# Nanobody recognition of an XRE-family antidote protein: a mixed greasy and charged site

The site studied here poses two chemical problems at once. A patch of greasy side chains needs to be covered by something equally water-shy, while right beside it sit charged groups of both signs that reward polar partners and punish the wrong charge. The target is the plasmid maintenance system antidote protein, XRE family, from Alphaproteobacteria; the binder is a nanobody. Every structure and every effect on binding described here was computed; nothing was made or measured in a laboratory.

Target sequence: MVAVHPGRILKRELEARAMSANRLAIALRLPSGRITDILNGKRGISPETALRLGRYFGNEPRFWMNLQSTYELAVAEREIGEKIIAEITPDAA

Starting nanobody, the first reference: QVQLQESGGGLVQPGGSLRLSCAASGTIYSFLFAGWYRQAPGKERELVASITSTGYPKYAESVEGRFTISRDNVKNTLYLQMNSLKPEDTAMYYCRDDLFQSWGQGTQVTVSS

In silico complex, binder last:
Amino acid sequence: MVAVHPGRILKRELEARAMSANRLAIALRLPSGRITDILNGKRGISPETALRLGRYFGNEPRFWMNLQSTYELAVAEREIGEKIIAEITPDAA
Amino acid sequence: QVQLQESGGGLVQPGGSLRLSCAASGTIYSFLFAGWYRQAPGKERELVASITSTGYPKYAESVEGRFTISRDNVKNTLYLQMNSLKPEDTAMYYCRDDLFQSWGQGTQVTVSS
């Protein structure tokens, strides 16, 4: 599973629109540092941020939440996946 | 990884239309970084159109106004509607997912009288 931070997708969106992080922050009514941290992979997308992005870009907030949850699962699988396989026996029902 | 399959190419007269499709499989990340490219014989592969995850399109100047890129997230499919085709549009057309650096096999578009 490939670990793609949602900030990479948001960064592509801004590049296509020739839009700065600061301009997006103003449009979303969020601190510019929060937007910058998301773009640099230092902060995830919260439900509040997903709702604001969906309102602004006109797409489903669930899109942003799905990116975040998929990223979190990918990172967790990379970090502890082998340990979980070793510790837990699947239910043979 | 992601597997890409183009279709919809063919032979068409000048002024005609074609609709290209690119089906993706293998991940929910399909077409997050997507575009159509083309390569004519003896020329370099060039970007024709791209589209963002929210549906914001961009076009090469040579095709703007004639081509329309779109996506269907339910079918996981990328489209290129090509109208008012010209002989200069003759090329092998490829879809690409830049995230996975994947190319499809290509579909030939030939515009001739």

Numbering runs sequentially along each chain. On the target, Ile9, Phe63 and Leu67 formed the greasy patch, with Thr70 at its edge, and Arg12, Glu13 and Arg17 supplied the charges. In the starting model, binder CDR1 (Ile28, Tyr29, Leu32, Phe33) covered the patch, CDR2 (Thr52 to Lys58) faced Glu13 and Arg17, and CDR3 placed Asp98 by Arg12 and Leu99 by Val4.

## 1. p.Tyr29His + p.Leu32Ile + p.Phe33Ser

All three mutations fell in CDR1. Tyr29 had touched target Val4, Leu67 and Thr70; Leu32 had touched Ile9, Phe63 and Leu67; Phe33 had lain against Ile9 and Arg12. Together they were predicted to render the binder less sticky toward the target, so the reference stood. His29 hydrogen-bonded to Thr70, but Ile32 kept only Ile9 and Ser33 hardly reached Arg12. The likely reason is lost greasy contact, serine being far smaller than phenylalanine.

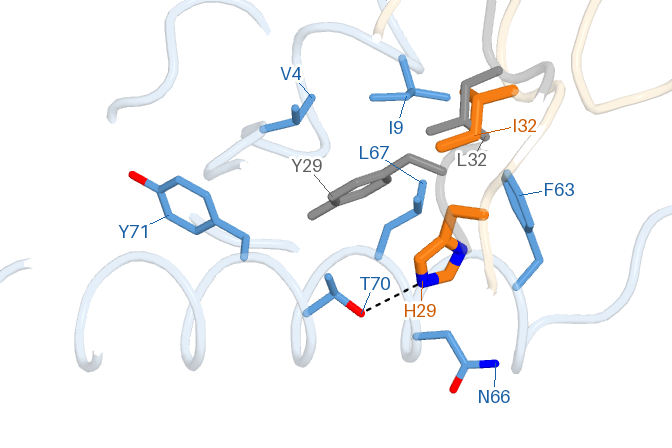
Close-up of p.Tyr29His and p.Leu32Ile, with the old side chains in gray, the new ones in orange and target residues, including Ile9, Phe63, Leu67 and Thr70, in blue. Here and below, any dashes link polar atoms that lie close in one sampled model; some don't hold up in repeat predictions, and the text doesn't count them.

## 2. p.Ile28Leu + p.Leu32Asp + p.Lys58Leu

Ile28 had touched target Thr70, Leu32 sat among Ile9, Phe63 and Leu67, and Lys58, in CDR2, lay against Ala16. The triple mutation likely made the binder, relative to the reference, a much looser one, and it was not kept. The model settled on no reliable placement, so new contacts could not be read. A plausible contributor is the negative charge of Asp32, which suits a greasy pocket poorly.

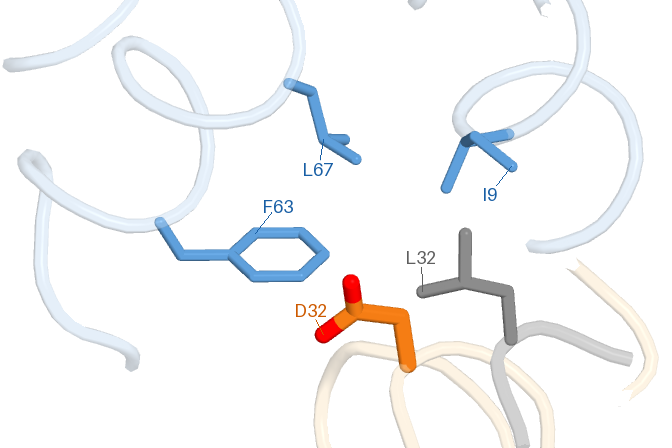
Close-up of p.Leu32Asp, with target Ile9, Phe63 and Leu67 drawn.

## 3. p.Tyr29Ala + p.Phe33Trp + p.Ile51Asp

Tyr29 had bridged target Val4, Leu67 and Thr70, and Phe33 had touched Ile9 and Arg12. Ile51, in CDR2, had no lasting contact with the target. This variant was predicted to weaken binding, leaving the reference in place. Ala29 touched nothing, Trp33 kept Arg12 but not Ile9, and Asp51 stayed out of contact. New hydrogen bonds from the backbone of Ser53 and Thr54 to Glu13 did not make up the difference. Alanine was probably too small to replace the tyrosine's contacts.

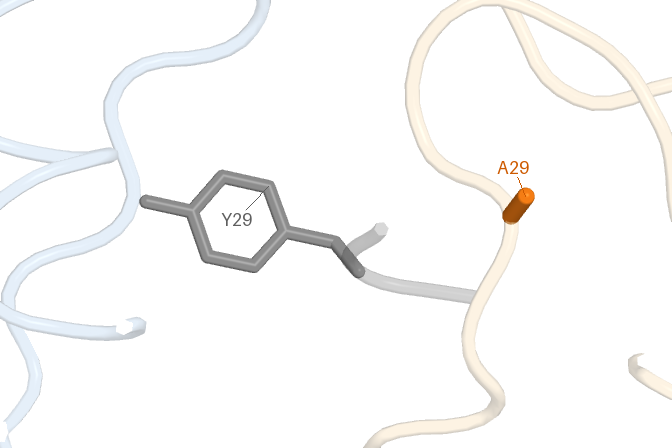
Close-up of p.Tyr29Ala, the old binder laid onto the new pose, with no target residue close enough to be drawn.

## 4. p.Ile28Val + p.Ser53Ala + p.Tyr56Leu

Ile28 had touched target Thr70, Ser53 had touched Phe63, and Tyr56 had lain against Ala16 and Arg17. The modeled complex suggested that the three mutations together tightened binding to the target, and all three were carried into a new reference. Val28 kept Thr70, Ala53 kept Phe63 and its backbone bonded to Glu13, and Leu56 kept Arg17. Phe33 now also touched Glu13, though the Asp98–Arg12 salt bridge was lost. The gain may reflect the added hydrogen bonds to Glu13, including one from the Thr54 backbone; no single mutation can be credited.

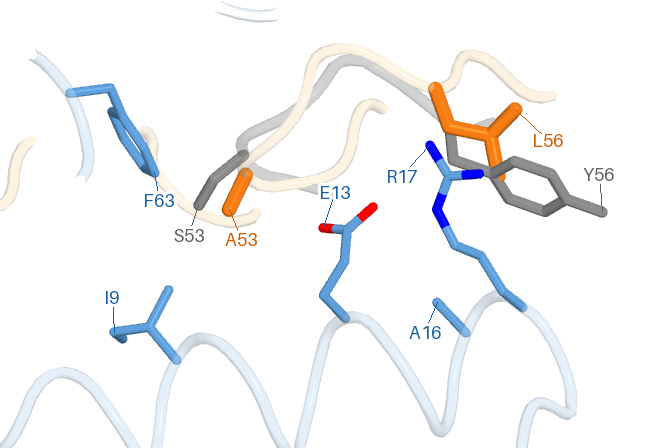
Close-up of p.Ser53Ala and p.Tyr56Leu, with target Glu13, Arg17 and Phe63 among the residues drawn.

## 5. p.Leu32Ile + p.Leu56Tyr + p.Leu99Val

In the new reference, Leu32 touched target Ile9 and Phe63, Leu56 touched Arg17, and Leu99, in CDR3, touched Ile9. The combination was predicted to be a much worse binder, and the reference was retained. Ile32 and Tyr56 kept their predecessors' contacts, but Val99 lost Ile9 and Tyr29 lost Val4. Valine's shorter side chain may explain the gap at position 99.

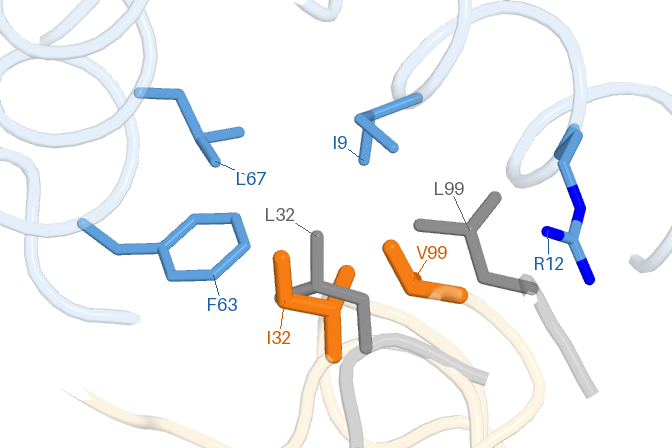
Close-up of p.Leu32Ile and p.Leu99Val, with target Ile9, Arg12, Phe63 and Leu67 drawn.

## 6. p.Phe33Glu + p.Thr52Arg + p.Leu56Arg

Phe33 had touched target Ile9, Arg12 and Glu13, Thr52 had hydrogen-bonded to Glu13, and Leu56 had touched Arg17. Together the mutations were expected to render the binder far less sticky toward the target, and they were dropped. Glu33 gained a salt bridge with Arg12 but sat near the like-charged Glu13; Arg52 paired with Glu13; Arg56 touched nothing. The backbone bonds from Ala53 and Thr54 to Glu13 also vanished. Repulsion between like charges probably offset the new salt bridges.

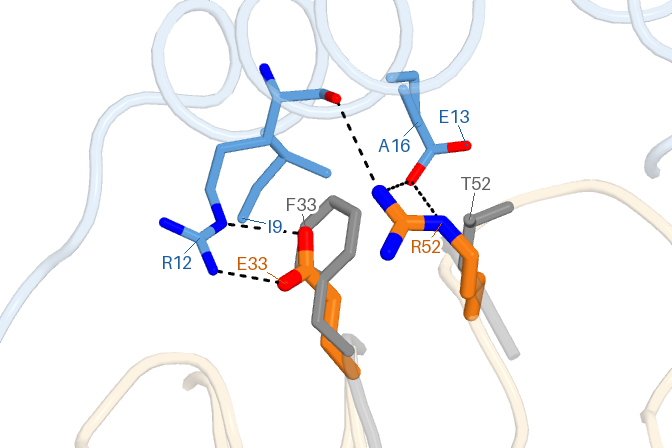
Close-up of p.Phe33Glu and p.Thr52Arg, with target Ile9, Arg12, Glu13 and Ala16 drawn.

## 7. p.Phe33Tyr + p.Thr52Ile + p.Ala53Val

Phe33 touched target Ile9, Arg12 and Glu13; Thr52 hydrogen-bonded to Glu13; Ala53 lay against Phe63 while its backbone bonded to Glu13. These mutations likely made the binder, relative to the reference, a far looser one, so none was adopted. The predicted pose was too uncertain to interpret. One possible factor is that isoleucine has no hydroxyl with which to replace the Thr52 hydrogen bond.

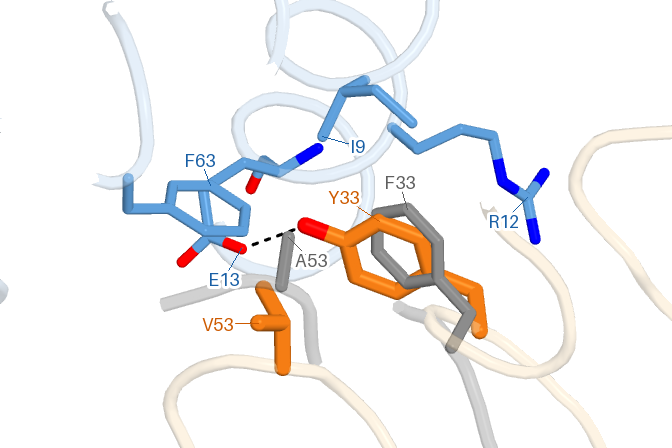
Close-up of p.Phe33Tyr and p.Ala53Val, with target Ile9, Arg12, Glu13 and Phe63 drawn.

## 8. p.Leu32Ile + p.Phe33Trp + p.Thr52Asn

Leu32 touched target Ile9 and Phe63, Phe33 touched Ile9, Arg12 and Glu13, and Thr52 hydrogen-bonded to Glu13. The variant was predicted to weaken binding to the target, and the reference held. Ile32 added Leu67, Trp33 hydrogen-bonded to Glu13, and Asn52 preserved its predecessor's bond. Against this, Thr54 lost its hydrogen bonds to Glu13 and Tyr29 lost Val4. With contacts both gained and lost, the model does not clearly explain the result.

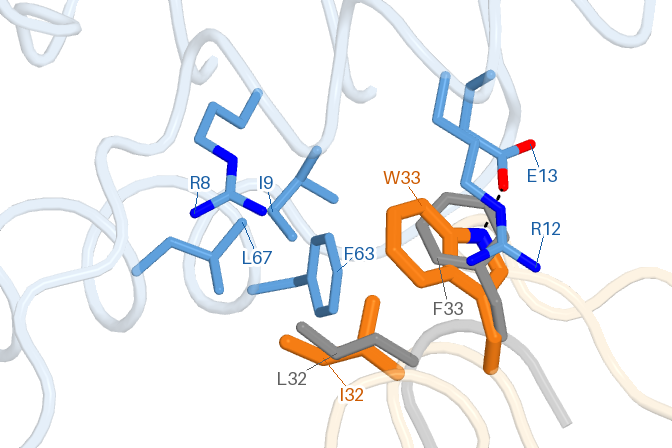
Close-up of p.Phe33Trp and p.Leu32Ile, with target Ile9, Arg12, Glu13, Phe63 and Leu67 among the residues drawn.

## 9. p.Tyr29Thr + p.Phe33Gly + p.Asp98Pro

Tyr29 touched target Val4, Leu67 and Thr70, Phe33 touched Ile9, Arg12 and Glu13, and Asp98 made only marginal contact with Arg12. The modeled complex suggested that this combination, versus the reference, greatly loosened binding, and the reference was unchanged. No trustworthy arrangement emerged from which to list contacts. Losing two aromatic side chains at once probably removed much of the greasy surface.

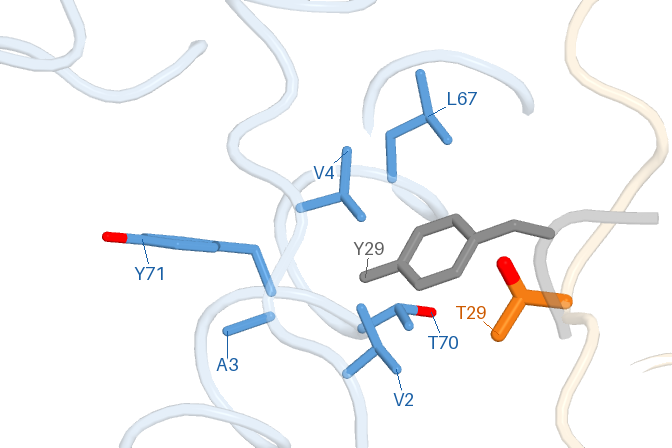
Close-up of p.Tyr29Thr, the variant laid onto the earlier design's pose, with target Val4, Leu67 and Thr70 among the residues drawn.

## 10. p.Leu32Val + p.Thr52Asn + p.Leu56Glu

Leu32 touched target Ile9 and Phe63, Thr52 hydrogen-bonded to Glu13, and Leu56 lay against Arg17. The three together were predicted to give a much worse binder, and were not carried forward. Val32 kept Ile9 but lost Phe63, and Asn52 touched Glu13 without the hydrogen bond. Glu56 formed a salt bridge with Arg17, and Asp98 regained one with Arg12, yet Thr54 lost its bonds to Glu13. Valine's smaller side chain may account for the lost Phe63 contact.

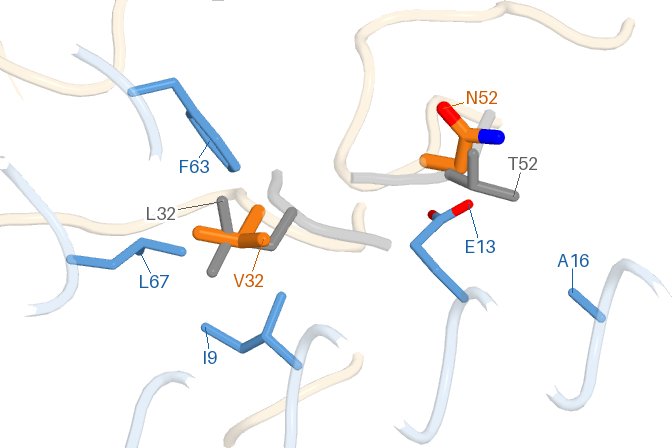
Close-up of p.Leu32Val and p.Thr52Asn, with target Ile9, Glu13, Ala16, Phe63 and Leu67 drawn.

## 11. p.Tyr29Phe + p.Thr54Asp + p.Leu99Val

Tyr29 touched target Val4, Leu67 and Thr70, and Leu99 touched Ile9. Thr54 hydrogen-bonded to Glu13 and Arg17 and also lay against Phe57, Asn59 and Trp64. The mutations were predicted to render the binder far less sticky toward the target, so the reference remained. The new interface could not be modelled with confidence. Asp54 would bring a negative charge toward Glu13, a likely source of repulsion.

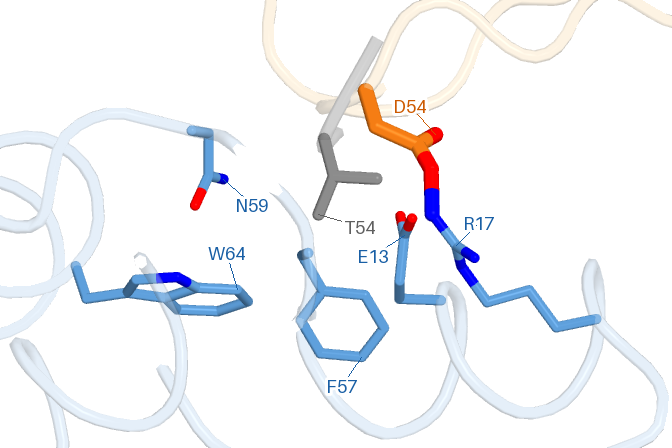
Close-up of p.Thr54Asp, with target Glu13, Arg17, Phe57, Asn59 and Trp64 drawn.

## 12. p.Val28Ile + p.Phe31Leu + p.Asp98Glu

Val28 touched target Thr70, Phe31 made no lasting contact, and Asp98 scarcely met Arg12. This combination likely made the binder, relative to the reference, a tighter one, and all three mutations entered the new reference. Ile28 reached Leu67 as well as Thr70, Leu31 still touched nothing, and the backbone of Glu98 hydrogen-bonded to Arg12. Isoleucine's slightly larger greasy side chain may have helped, but the three effects cannot be separated.

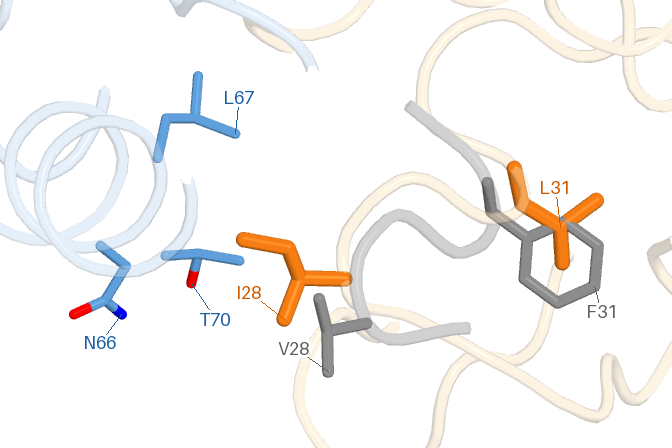
Close-up of p.Val28Ile and p.Phe31Leu, with target Asn66, Leu67 and Thr70 drawn.

## 13. p.Phe33Tyr + p.Thr52Ser + p.Ala53Thr

Phe33 touched target Ile9, Arg12 and Glu13, Thr52 both touched and hydrogen-bonded to Glu13, and Ala53 met Phe63 while its backbone bonded to Glu13. The variant was predicted to weaken binding severely, and the reference stayed. Tyr33 kept only Arg12. Ser52 retained its hydrogen bond, and Thr53 added one to Glu13 but gave up Phe63. Ile28 lost Leu67, and Glu98 lost its bond to Arg12. Reduced greasy contact is the likelier explanation, since polar contacts to Glu13 persisted.

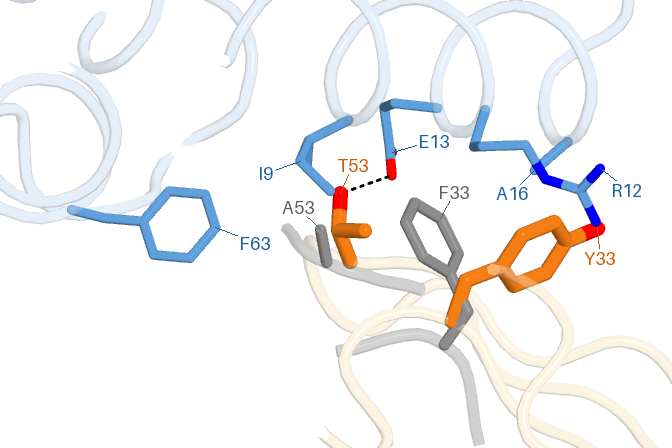
Close-up of p.Ala53Thr and p.Phe33Tyr, with target Ile9, Arg12, Glu13, Ala16 and Phe63 drawn.

## 14. p.Thr54Val + p.Leu56Gln + p.Glu98Asp

Thr54 hydrogen-bonded to target Glu13 and Arg17 and lay against Phe57, Asn59 and Trp64; Leu56 touched Arg17; the Glu98 backbone bonded to Arg12. The modeled complex suggested that these mutations, versus the reference, loosened binding, and they were set aside. Val54 kept the surrounding contacts and its backbone bond to Glu13, but not the side-chain bonds, presumably because valine lacks a hydroxyl. Gln56 still touched Arg17, while Asp98 lost the bond to Arg12.

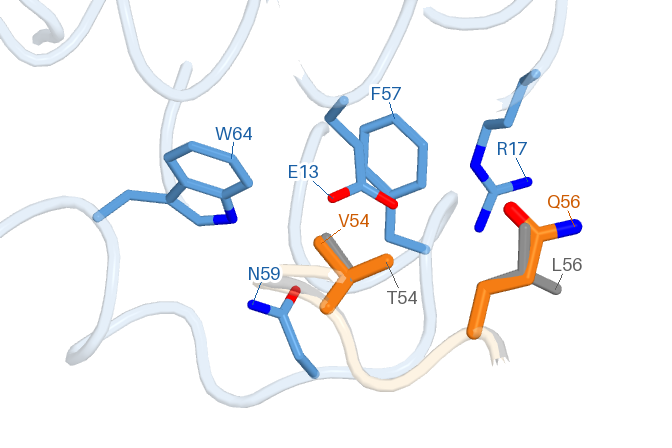
Close-up of p.Thr54Val and p.Leu56Gln, with target Glu13, Arg17, Phe57, Asn59 and Trp64 drawn.

## 15. p.Tyr29Leu + p.Leu32Tyr + p.Phe33Tyr

Tyr29 touched target Val4, Leu67 and Thr70, Leu32 touched Ile9 and Phe63, and Phe33 touched Ile9, Arg12 and Glu13. The triple mutation was predicted to be a much worse binder, leaving the reference as it was. Leu29 gained Asn66 but lost Val4, Tyr32 kept only Phe63, and Tyr33 kept only Arg12. Both new tyrosines missed Ile9, and their added polarity may suit that greasy spot poorly.

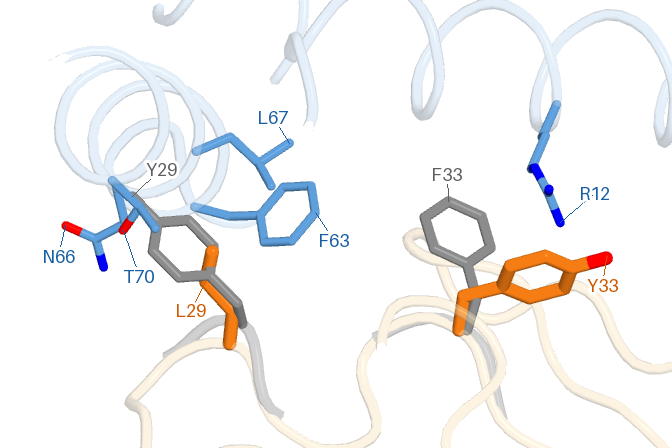
Close-up of p.Tyr29Leu and p.Phe33Tyr, the old binder laid onto the new pose, with target Arg12, Phe63, Asn66, Leu67 and Thr70 drawn.

## 16. p.Phe33Tyr + p.Ala53Trp + p.Thr54Tyr

Phe33 touched target Ile9, Arg12 and Glu13, Ala53 touched Phe63 with its backbone bonded to Glu13, and Thr54 held Glu13 and Arg17 beside Phe57, Asn59 and Trp64. The mutations were expected to render the binder far less sticky toward the target, and the reference was kept. The model gave no dependable view of the new contacts. Two bulky aromatics in place of small residues may simply have been too large for the space.

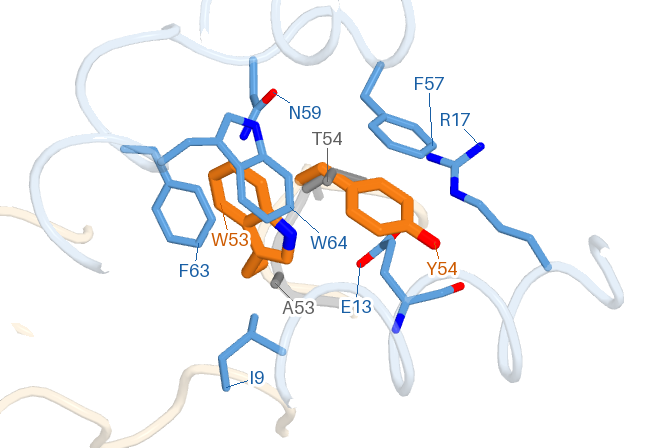
Close-up of p.Thr54Tyr and p.Ala53Trp, the variant laid onto the earlier design's pose, with target Glu13, Arg17, Phe57, Phe63 and Trp64 among the residues drawn.

## The best design and what this target wants

The best predicted design was the reference set by variant 12. It differed from the start by p.Phe31Leu, p.Ser53Ala, p.Tyr56Leu and p.Asp98Glu, with position 28 back at isoleucine, and its predicted binding was far stronger than the starting design's.

Final nanobody: QVQLQESGGGLVQPGGSLRLSCAASGTIYSLLFAGWYRQAPGKERELVASITATGLPKYAESVEGRFTISRDNVKNTLYLQMNSLKPEDTAMYYCRDELFQSWGQGTQVTVSS

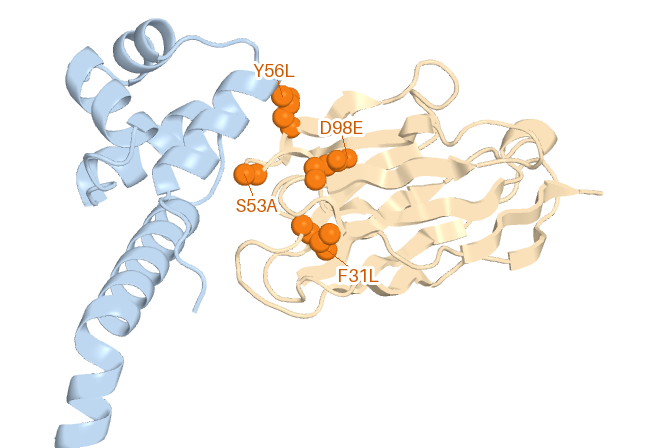
The whole final complex, with the target in pale blue, the binder in pale orange and the side chains that differ from the start as orange spheres.

The predictions favor a greasy CDR1 against target Ile9, Phe63, Leu67 and Thr70: isoleucine at binder position 28, tyrosine at 29, leucine at 32 and phenylalanine at 33. Every replacement tried at 29, 32 or 33 came in a variant that fared worse, including close relatives such as isoleucine at 32 and tyrosine at 33, though always alongside other mutations.

In CDR2, they favor small, hydroxyl-bearing threonines at 52 and 54 to hydrogen-bond with target Glu13, the second also reaching Arg17. Alanine at 53 fits beside Phe63, and larger residues there appeared only in losing variants. Leucine at 56 is favored near Arg17; arginine lost that contact, and even glutamate's salt bridge came in a much weaker variant. In CDR3, glutamate at 98 and leucine at 99 look best, on thinner evidence.

What to avoid, on these predictions, is charge in the greasy patch, a negative group facing Glu13, and trading a well-filled contact for a new salt bridge. Because mutations were always tested in threes, each of these preferences is a lead to be tested singly, not a settled rule.